Shaping a nanobody against the acetolactate synthase small subunit

An isoleucine lies on a strand of the acetolactate synthase small subunit from Brevibacillus, offering a greasy, branched side chain right beside a polar asparagine. What should a nanobody bring to such a surface? Every structure and binding outcome here comes from computation, and none has been measured.

Target sequence: MNEQTIQMMVVNHPATFIRILGVYSRRGIRIDRMSINRADQQHLSNVRITVQCDSSMIDQLIKQLAKQIDVINVFKCSDRNIASKNNNQTKE

Starting nanobody: EVQLVESGGGLVQPGGSLTLSCAASGSTFGLHTMAWYRQAPGKKRELVAGIARRGSNFYADSVKGRFTISRDNAKNSVYLQMNSLRAEDTAVYYCAVAFIYKDLSWHWGQGTLVTVSS

Co-folded model of the target and the binder:
Amino acid sequence: MNEQTIQMMVVNHPATFIRILGVYSRRGIRIDRMSINRADQQHLSNVRITVQCDSSMIDQLIKQLAKQIDVINVFKCSDRNIASKNNNQTKE
Amino acid sequence: EVQLVESGGGLVQPGGSLTLSCAASGSTFGLHTMAWYRQAPGKKRELVAGIARRGSNFYADSVKGRFTISRDNAKNSVYLQMNSLRAEDTAVYYCAVAFIYKDLSWHWGQGTLVTVSS
């Protein structure tokens, strides 16, 4: 069991956040931290969720999150501390 | 890899209409969220419209009701129908793709200029 953080960009509808949390709840995964921050526009948000789980469970979780309505992208960012850097620029 | 090529920009009068097209080549197009962004001189690039891989289309408030995004997966293309154009819609319009598992970044095309002027 390792600390794992998943990042998502989502369309900022209230129902989107409820659907995302439902994926965690149905799998019995306890959430240690969650943050929601607006992206560039008022209609998109970045969501970060930190949990304790193993590698196989995190991969399954990511696949389920990718199936949710209004989830634009989703990826794991646990291979380094999440505080590391927002330093480099948006990729082209 | 996905390459994005926008077309359909041009000069149009206020109140007029244009259709922008974006052809995508490379990886599977229909598995990704596509969007249109725009950038006016001296301003940050801003979202105009998006069409989610799963879910609703979404629009900036300034264009809602005037612009419509659509896609044709058979042609690997996404479209932006722009009606009731205003001078403030003048910008370079960029097609963008978000890859579902890769990162939080958008990948951009080259852009197509839309000028709304009398």
């Amino acid at each position: 069991m390792n600390e794992q953080t998943i990042q998502m960009m989502v369309v900022n509808h209230p129902a989107t956040f409820i659907r995302i949390l439902g994926v965690y709840s149905r799998r019995g995964i306890r959430i240690d931290r969650m943050s929601i921050n607006r992206a560039d526009q008022q209609h998109l948000s970045n969501v970060r969720i930190t949990v304790q789980c193993d590698s196989s469970m995190i991969d399954q979780l990511i696949k389920q999150l990718a199936k949710q309505i209004d989830v634009i992208n989703v990826f794991k960012c646990s291979d380094r501390n999440i505080a590391s850097k927002n330093n480099n620029q948006t990729k082209e | 890899e996905v390459q994005l090529v926008e077309s359909g920009g041009g000069l149009v009068q206020p109140g007029g209409s244009l259709t922008l097209s974006c052809a995508a080549s490379g990886s599977t197009f229909g598995l990704h969220t596509m969007a249109w962004y725009r950038q006016a001189p001296g301003k940050k690039r801003e979202l105009v419209a998006g069409i989610a891989r799963r879910g609703s289309n979404f629009y900036a408030d300034s264009v809602k009701g005037r612009f419509t995004i659509s896609r044709d997966n058979a042609k690997n293309s996404v479209y932006l129908q722009m009606n009731s154009l205003r001078a403030e819609d003048t910008a370079v319009y960029y097609c963008a793709v978000a890859f579902i598992y890769k990162d939080l970044s958008w990948h951009w095309g080259q852009g197509t200029l839309v000028t709304v002027s009398s």

Numbering runs sequentially along each chain, not by an antibody scheme, and residues belong to the binder unless marked as the target's. That isoleucine is target I72, which meets T33 of CDR1 and F58 of CDR2. CDR2 also reaches the loop around target D70, while CDR3 lies along target N73, V74 and F75. Each trial edits the best design so far, called the reference, beginning with this nanobody.

What happens when two CDR3 side chains shrink, in F99S/I100V? Predicted affinity holds about level, and the reference stays. The pose shifts, and S99 makes a backbone hydrogen bond to target N73, which F99 only grazes. V100 loses isoleucine's packing against target A66 and N73 but keeps the backbone bond to target V74. Elsewhere, F58 leaves target I72 and D61 loses its bond to target H43.

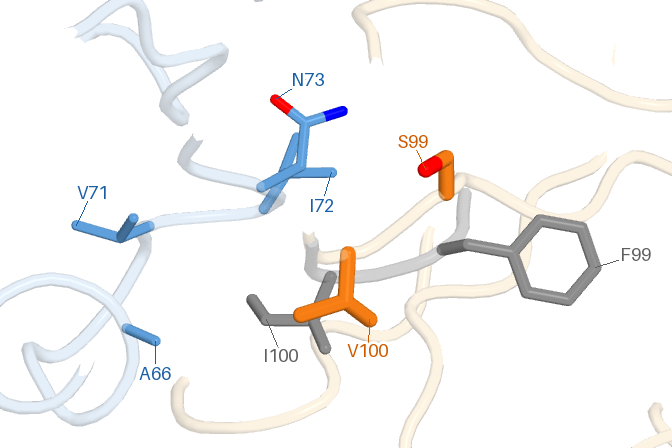
I100V and F99S near target A66, V71, I72 and N73, with old side chains gray, new ones orange and target residues blue. Here and below, any dashes link polar atoms that lie close in one sampled model; some don't hold up in repeat predictions, and the text doesn't count them.

How does glutamine fare in CDR2 and CDR3, as R54Q/I100Q/L104Q? Predicted affinity falls. In the reference, R54 rests against target K67, I100 against target A66, and L104 against target Q7, M8, M9 and F75. The variant cannot be placed reliably. Polar amides may suit the greasy patches poorly, though no single edit can be blamed.

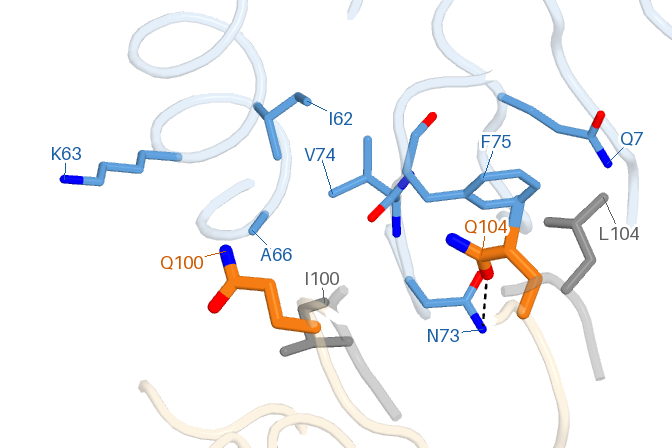
L104Q and I100Q with target Q7, A66, N73, V74 and F75.

Suppose two hydrophobic residues acquire hydroxyl groups, through F58Y/I100T: what follows? Predicted affinity decreases sharply, and the binding position becomes uncertain. F58 ordinarily sits among target V11, L44 and I72, all hydrocarbon side chains. Burying an unpartnered hydroxyl there, or at position 100, could be costly.

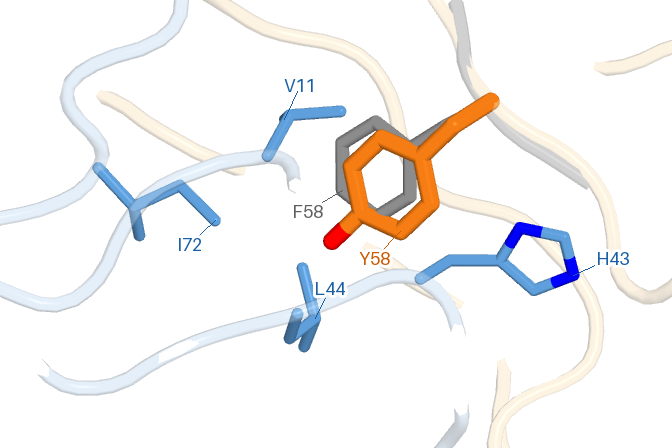
F58Y, overlaid on the reference pose, among target V11, H43, L44 and I72.

Does ring size matter in CDR3, as tested by W106F? This edit alone brings a large fall in predicted affinity. W106 lies against target M9, whereas the variant has no dependable pose. The broader indole plausibly covers the methionine in a way that phenylalanine cannot.

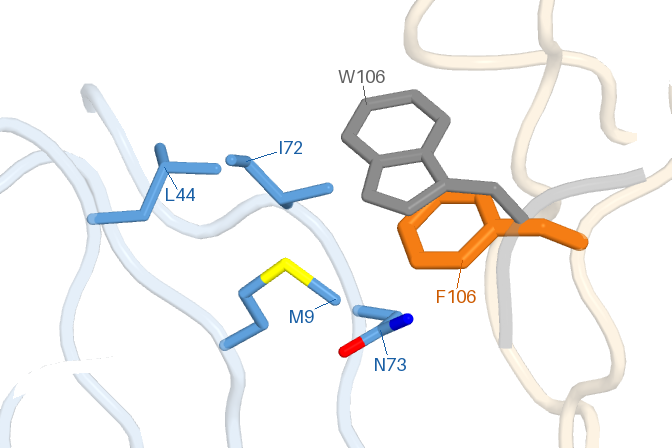
W106F, overlaid on the reference pose, near target M9, L44, I72 and N73.

What about A98T/L104V, enlarging one CDR3 residue and shortening another? Predicted affinity decreases. A98 only skims target I72 and N73, while L104 reaches the patch around target M9 and F75. Valine may fall short of it, or threonine may crowd the loop, but the new arrangement is too uncertain to tell.

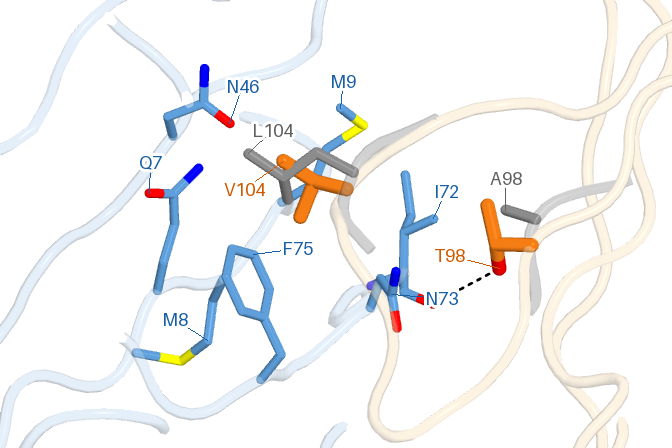
L104V and A98T with target Q7, M9, I72, N73 and F75.

What does a negative charge do in CDR3, with S105D? Predicted affinity is essentially unchanged, and the edit is not kept. Serine and aspartate both merely brush target N73, suggesting a peripheral position. F58 loses contact with target I72 and D61 its bond to target H43, without evident cost.

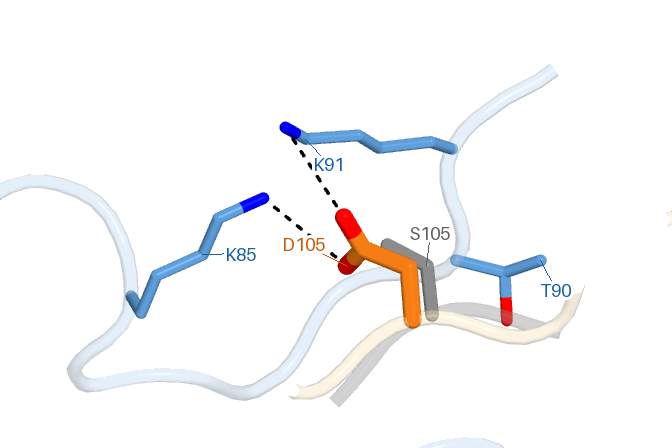
S105D with target K85, T90 and K91.

How does the CDR3 pair D103N/L104I compare? Predicted affinity falls steeply, and no trustworthy pose emerges. D103 bonds to target N73 through its backbone, which asparagine could also do, so that contact explains little. Isoleucine branches earlier than leucine and may fit poorly by target M9 and F75, although the lost charge could matter too.

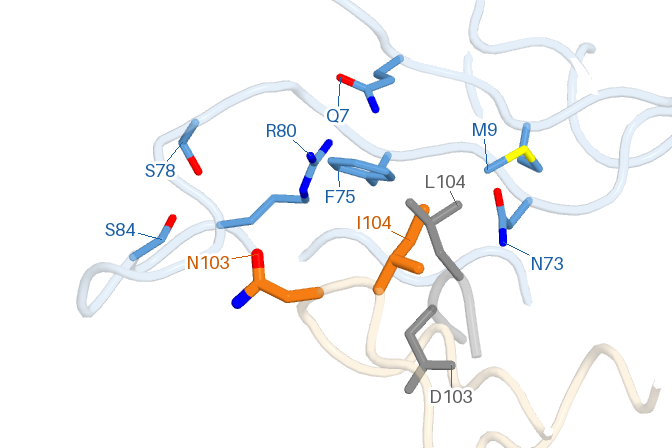
L104I and D103N with target Q7, M9, N73, F75 and R80.

Where does R54Y/S105M take the design? There is a large decrease in predicted affinity. In the reference, R54 lies along target K67 and shares a backbone bond with target D70, while S105 hardly engages. The variant's placement is unresolved, but a rigid ring may be awkward where a flexible arginine fits.

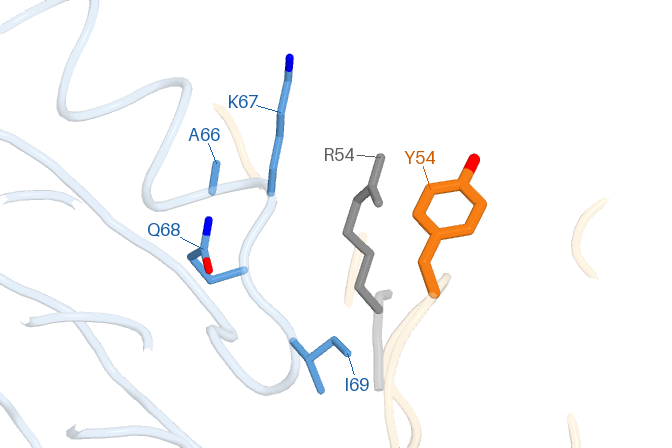
R54Y, overlaid on the reference pose, beside target A66, K67, Q68 and I69.

What if I100G removes a CDR3 side chain altogether? Predicted affinity falls, leaving the pose in doubt. Glycine cannot reproduce isoleucine's packing against target A66 and N73, and its flexibility probably makes the backbone bond to target V74 harder to hold.

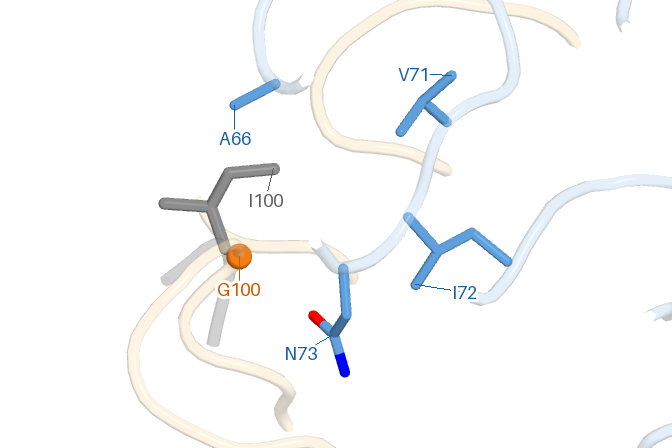
I100G with target A66, V71, I72 and N73.

What comes of T33W/Y101F, adding bulk to CDR1 and removing a hydroxyl from CDR3? Predicted affinity decreases. T33 already touches target I72, so tryptophan may lack room. Y101 leans on target I62, A66 and V74, and phenylalanine retains its ring, but without a reliable pose or separate edits the cause stays open.

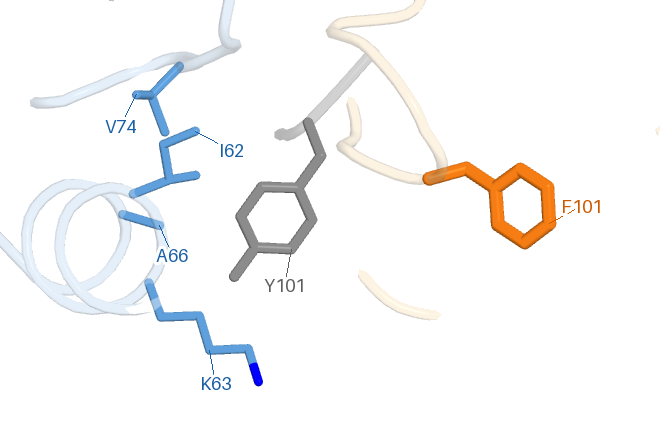
Y101F, overlaid on the reference pose, with target I62, K63, A66 and V74.

What would you expect from A52T in CDR2? Predicted affinity rises greatly, and this variant becomes the reference. Alanine scarcely reaches target D70, whereas threonine hydrogen-bonds to the backbone of target I69. The pose shifts: H32 now bonds to the backbone of target V71 and contacts target I72, and R54 gains packing against target I69. In exchange, R53 loses its bond to target A66, and R54 and S56 lose their backbone bonds to target D70. A small hydroxyl-bearing side chain seems well matched to this loop's accessible backbone.

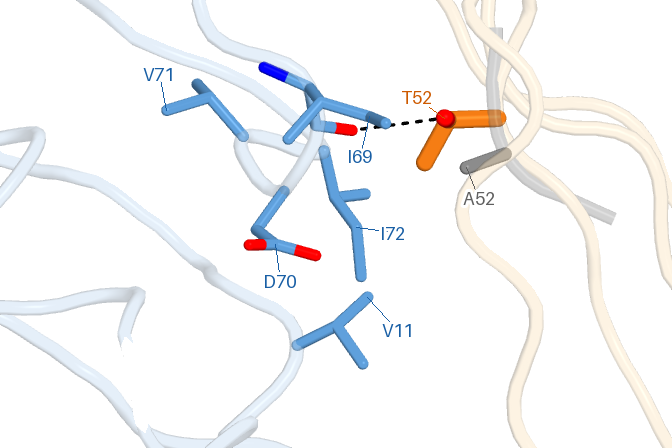
A52T with target V11, I69, D70, V71 and I72.

With T52 in place, how does F58V/K102T/W106Q fare? Predicted affinity falls a long way, and the variant has no settled placement. Valine probably cannot fill the space that F58 occupies among target V11, L44 and I72. The CDR3 edits may contribute, although in this reference K102 bonds to target N73 through its backbone and W106 only grazes target Q41.

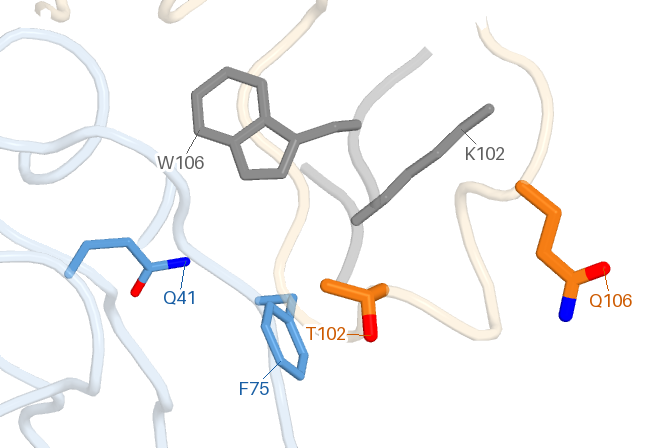
K102T and W106Q, overlaid on the reference pose, with target Q41 and F75.

What results from one edit in each CDR, T33A/R54S/I100L? Predicted affinity decreases greatly. A33 still meets target I72, but S54 gives up arginine's contacts with target K67 and I69. L100 keeps only target A66, losing the backbone bond to target V74. The shifted pose adds some CDR3 contacts elsewhere but breaks the bond from T52 to target I69, apparently a poor trade.

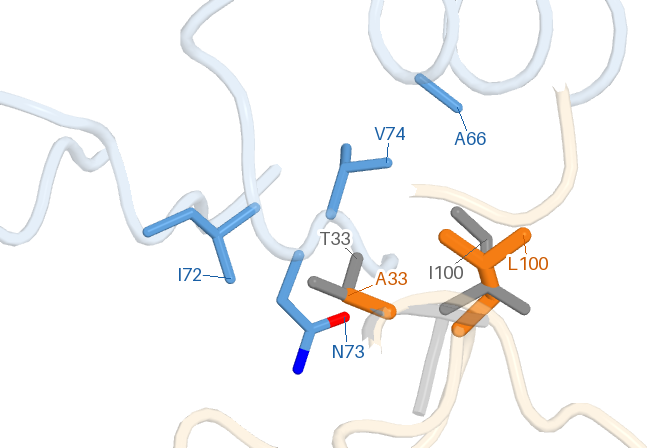
I100L and T33A, with the old binder overlaid on the new pose, near target A66, I72, N73 and V74.

How is aspartate received in CDR2, as S56D? Predicted affinity falls sharply. S56 hydrogen-bonds to target H13 and D70 and nestles against target I69 and D70. The variant's contacts cannot be read reliably, but repulsion between its carboxylate and target D70 is a likely explanation.

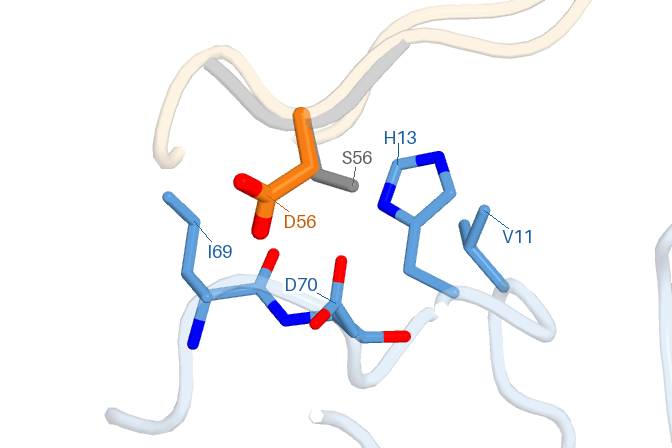
S56D, overlaid on the reference pose, with target V11, H13, I69 and D70.

What about H32N/F99Y, in CDR1 and CDR3? Predicted affinity increases, and both edits enter the reference. H32 bonds to the backbone of target V71 and rests against target I72, while N32 bonds to the backbone of both. Position 99 stays marginal with either ring, and I100 loses its packing against target N73. The compact amide looks the likelier contributor, though the trial does not isolate it.

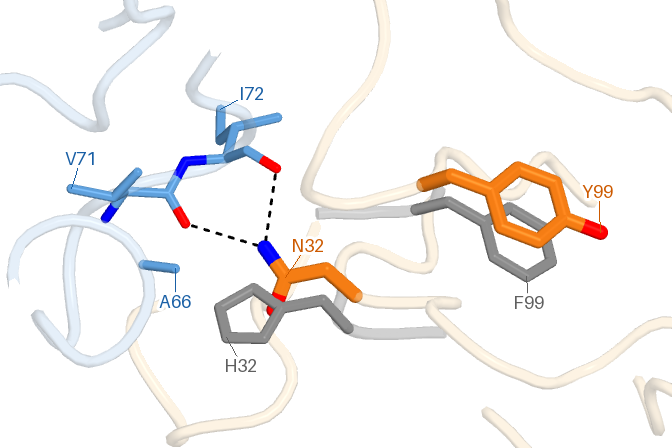
H32N and F99Y with target A66, V71 and I72.

Which way does N57T/S105R move the design? Predicted affinity decreases steeply. In CDR2, T57 keeps asparagine's backbone bond to target H13, and neither residue at 105 holds a lasting target contact. Elsewhere, L104 replaces D103 against target F75, while D61 and K102 lose backbone bonds to target Q42 and N73, respectively. The edited residues' own contacts do not explain the fall.

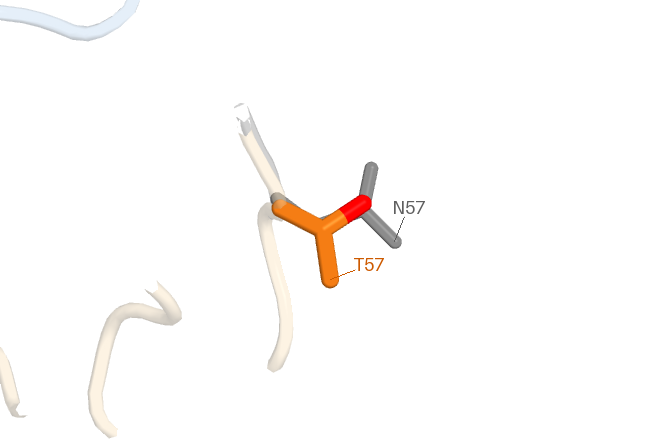
N57T, with no target residue near enough to be drawn.

What do a ring and a positive charge bring, in N32Y/I100K? The fall in predicted affinity is large, with no clear binding position. Tyrosine is unlikely to reproduce the short-range bonds from N32 to target V71 and I72. Lysine, meanwhile, would carry a charge toward the nonpolar target A66 and V74, where I100 sits.

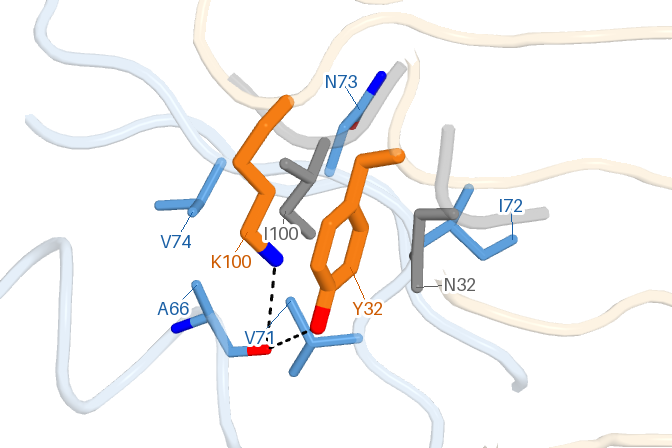
I100K and N32Y with target A66, V71, I72, N73 and V74.

How does CDR3 respond to Y99F/K102S/L104F? Predicted affinity rises, making this the reference. F99 remains at the fringe, and S102 keeps the backbone bond to target N73. Where L104 meets only target M9, F104 spans target M9, I72 and N73, and elsewhere S56 gains a bond to target H13. The ring's wider coverage is a plausible cause, though the edits are only tested together.

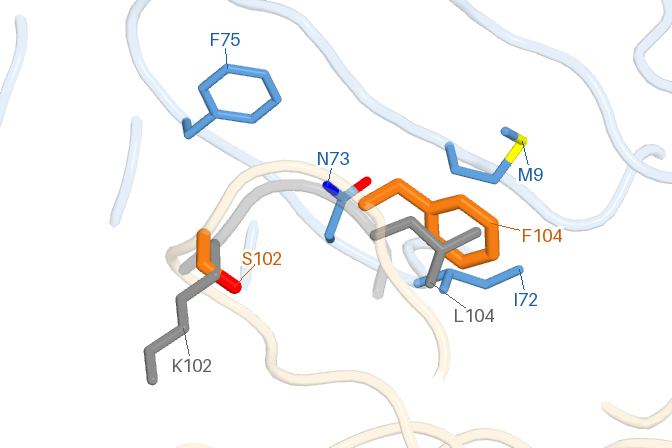
L104F and K102S with target M9, I72, N73 and F75.

This last variant is the best overall, with predicted affinity far above that of the start and a confidently modelled interface. It carries H32N/A52T/K102S/L104F, position 99 having returned to phenylalanine.

Final nanobody: EVQLVESGGGLVQPGGSLTLSCAASGSTFGLNTMAWYRQAPGKKRELVAGITRRGSNFYADSVKGRFTISRDNAKNSVYLQMNSLRAEDTAVYYCAVAFIYSDFSWHWGQGTLVTVSS

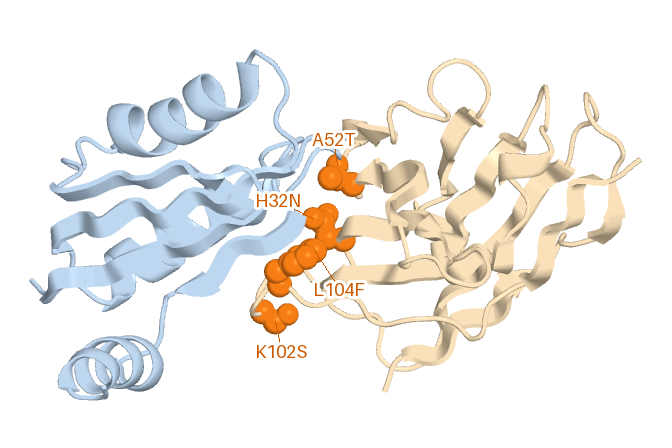
The final complex, with the target pale blue, the binder pale orange and side chains that differ from the start as orange spheres.

So what does this target want from a binder? The predictions favor compact hydrogen-bonding side chains facing the stretch from target I69 to I72: threonine at 52, the only gain traced to a single edit, along with asparagine at 32 and serine at 56. Around these they favor hydrophobic cover, with F58 among target V11, L44 and I72, I100 and Y101 against target A66 and V74, and F104 across target M9, I72 and N73. They also favor keeping a small T33 beside target I72, a long R54 along target K67, tryptophan at 106, and the backbone bond from position 100 to target V74.

The predictions argue against a negative charge at 56, glycine at 100 and a smaller ring at 106. Less directly, since the evidence comes from combined edits, they discourage bulky rings at 32, 33 and 54, polar side chains at 100 and 104, and replacing F58. Even similar-looking side chains, such as leucine and isoleucine, should not be assumed interchangeable on this surface.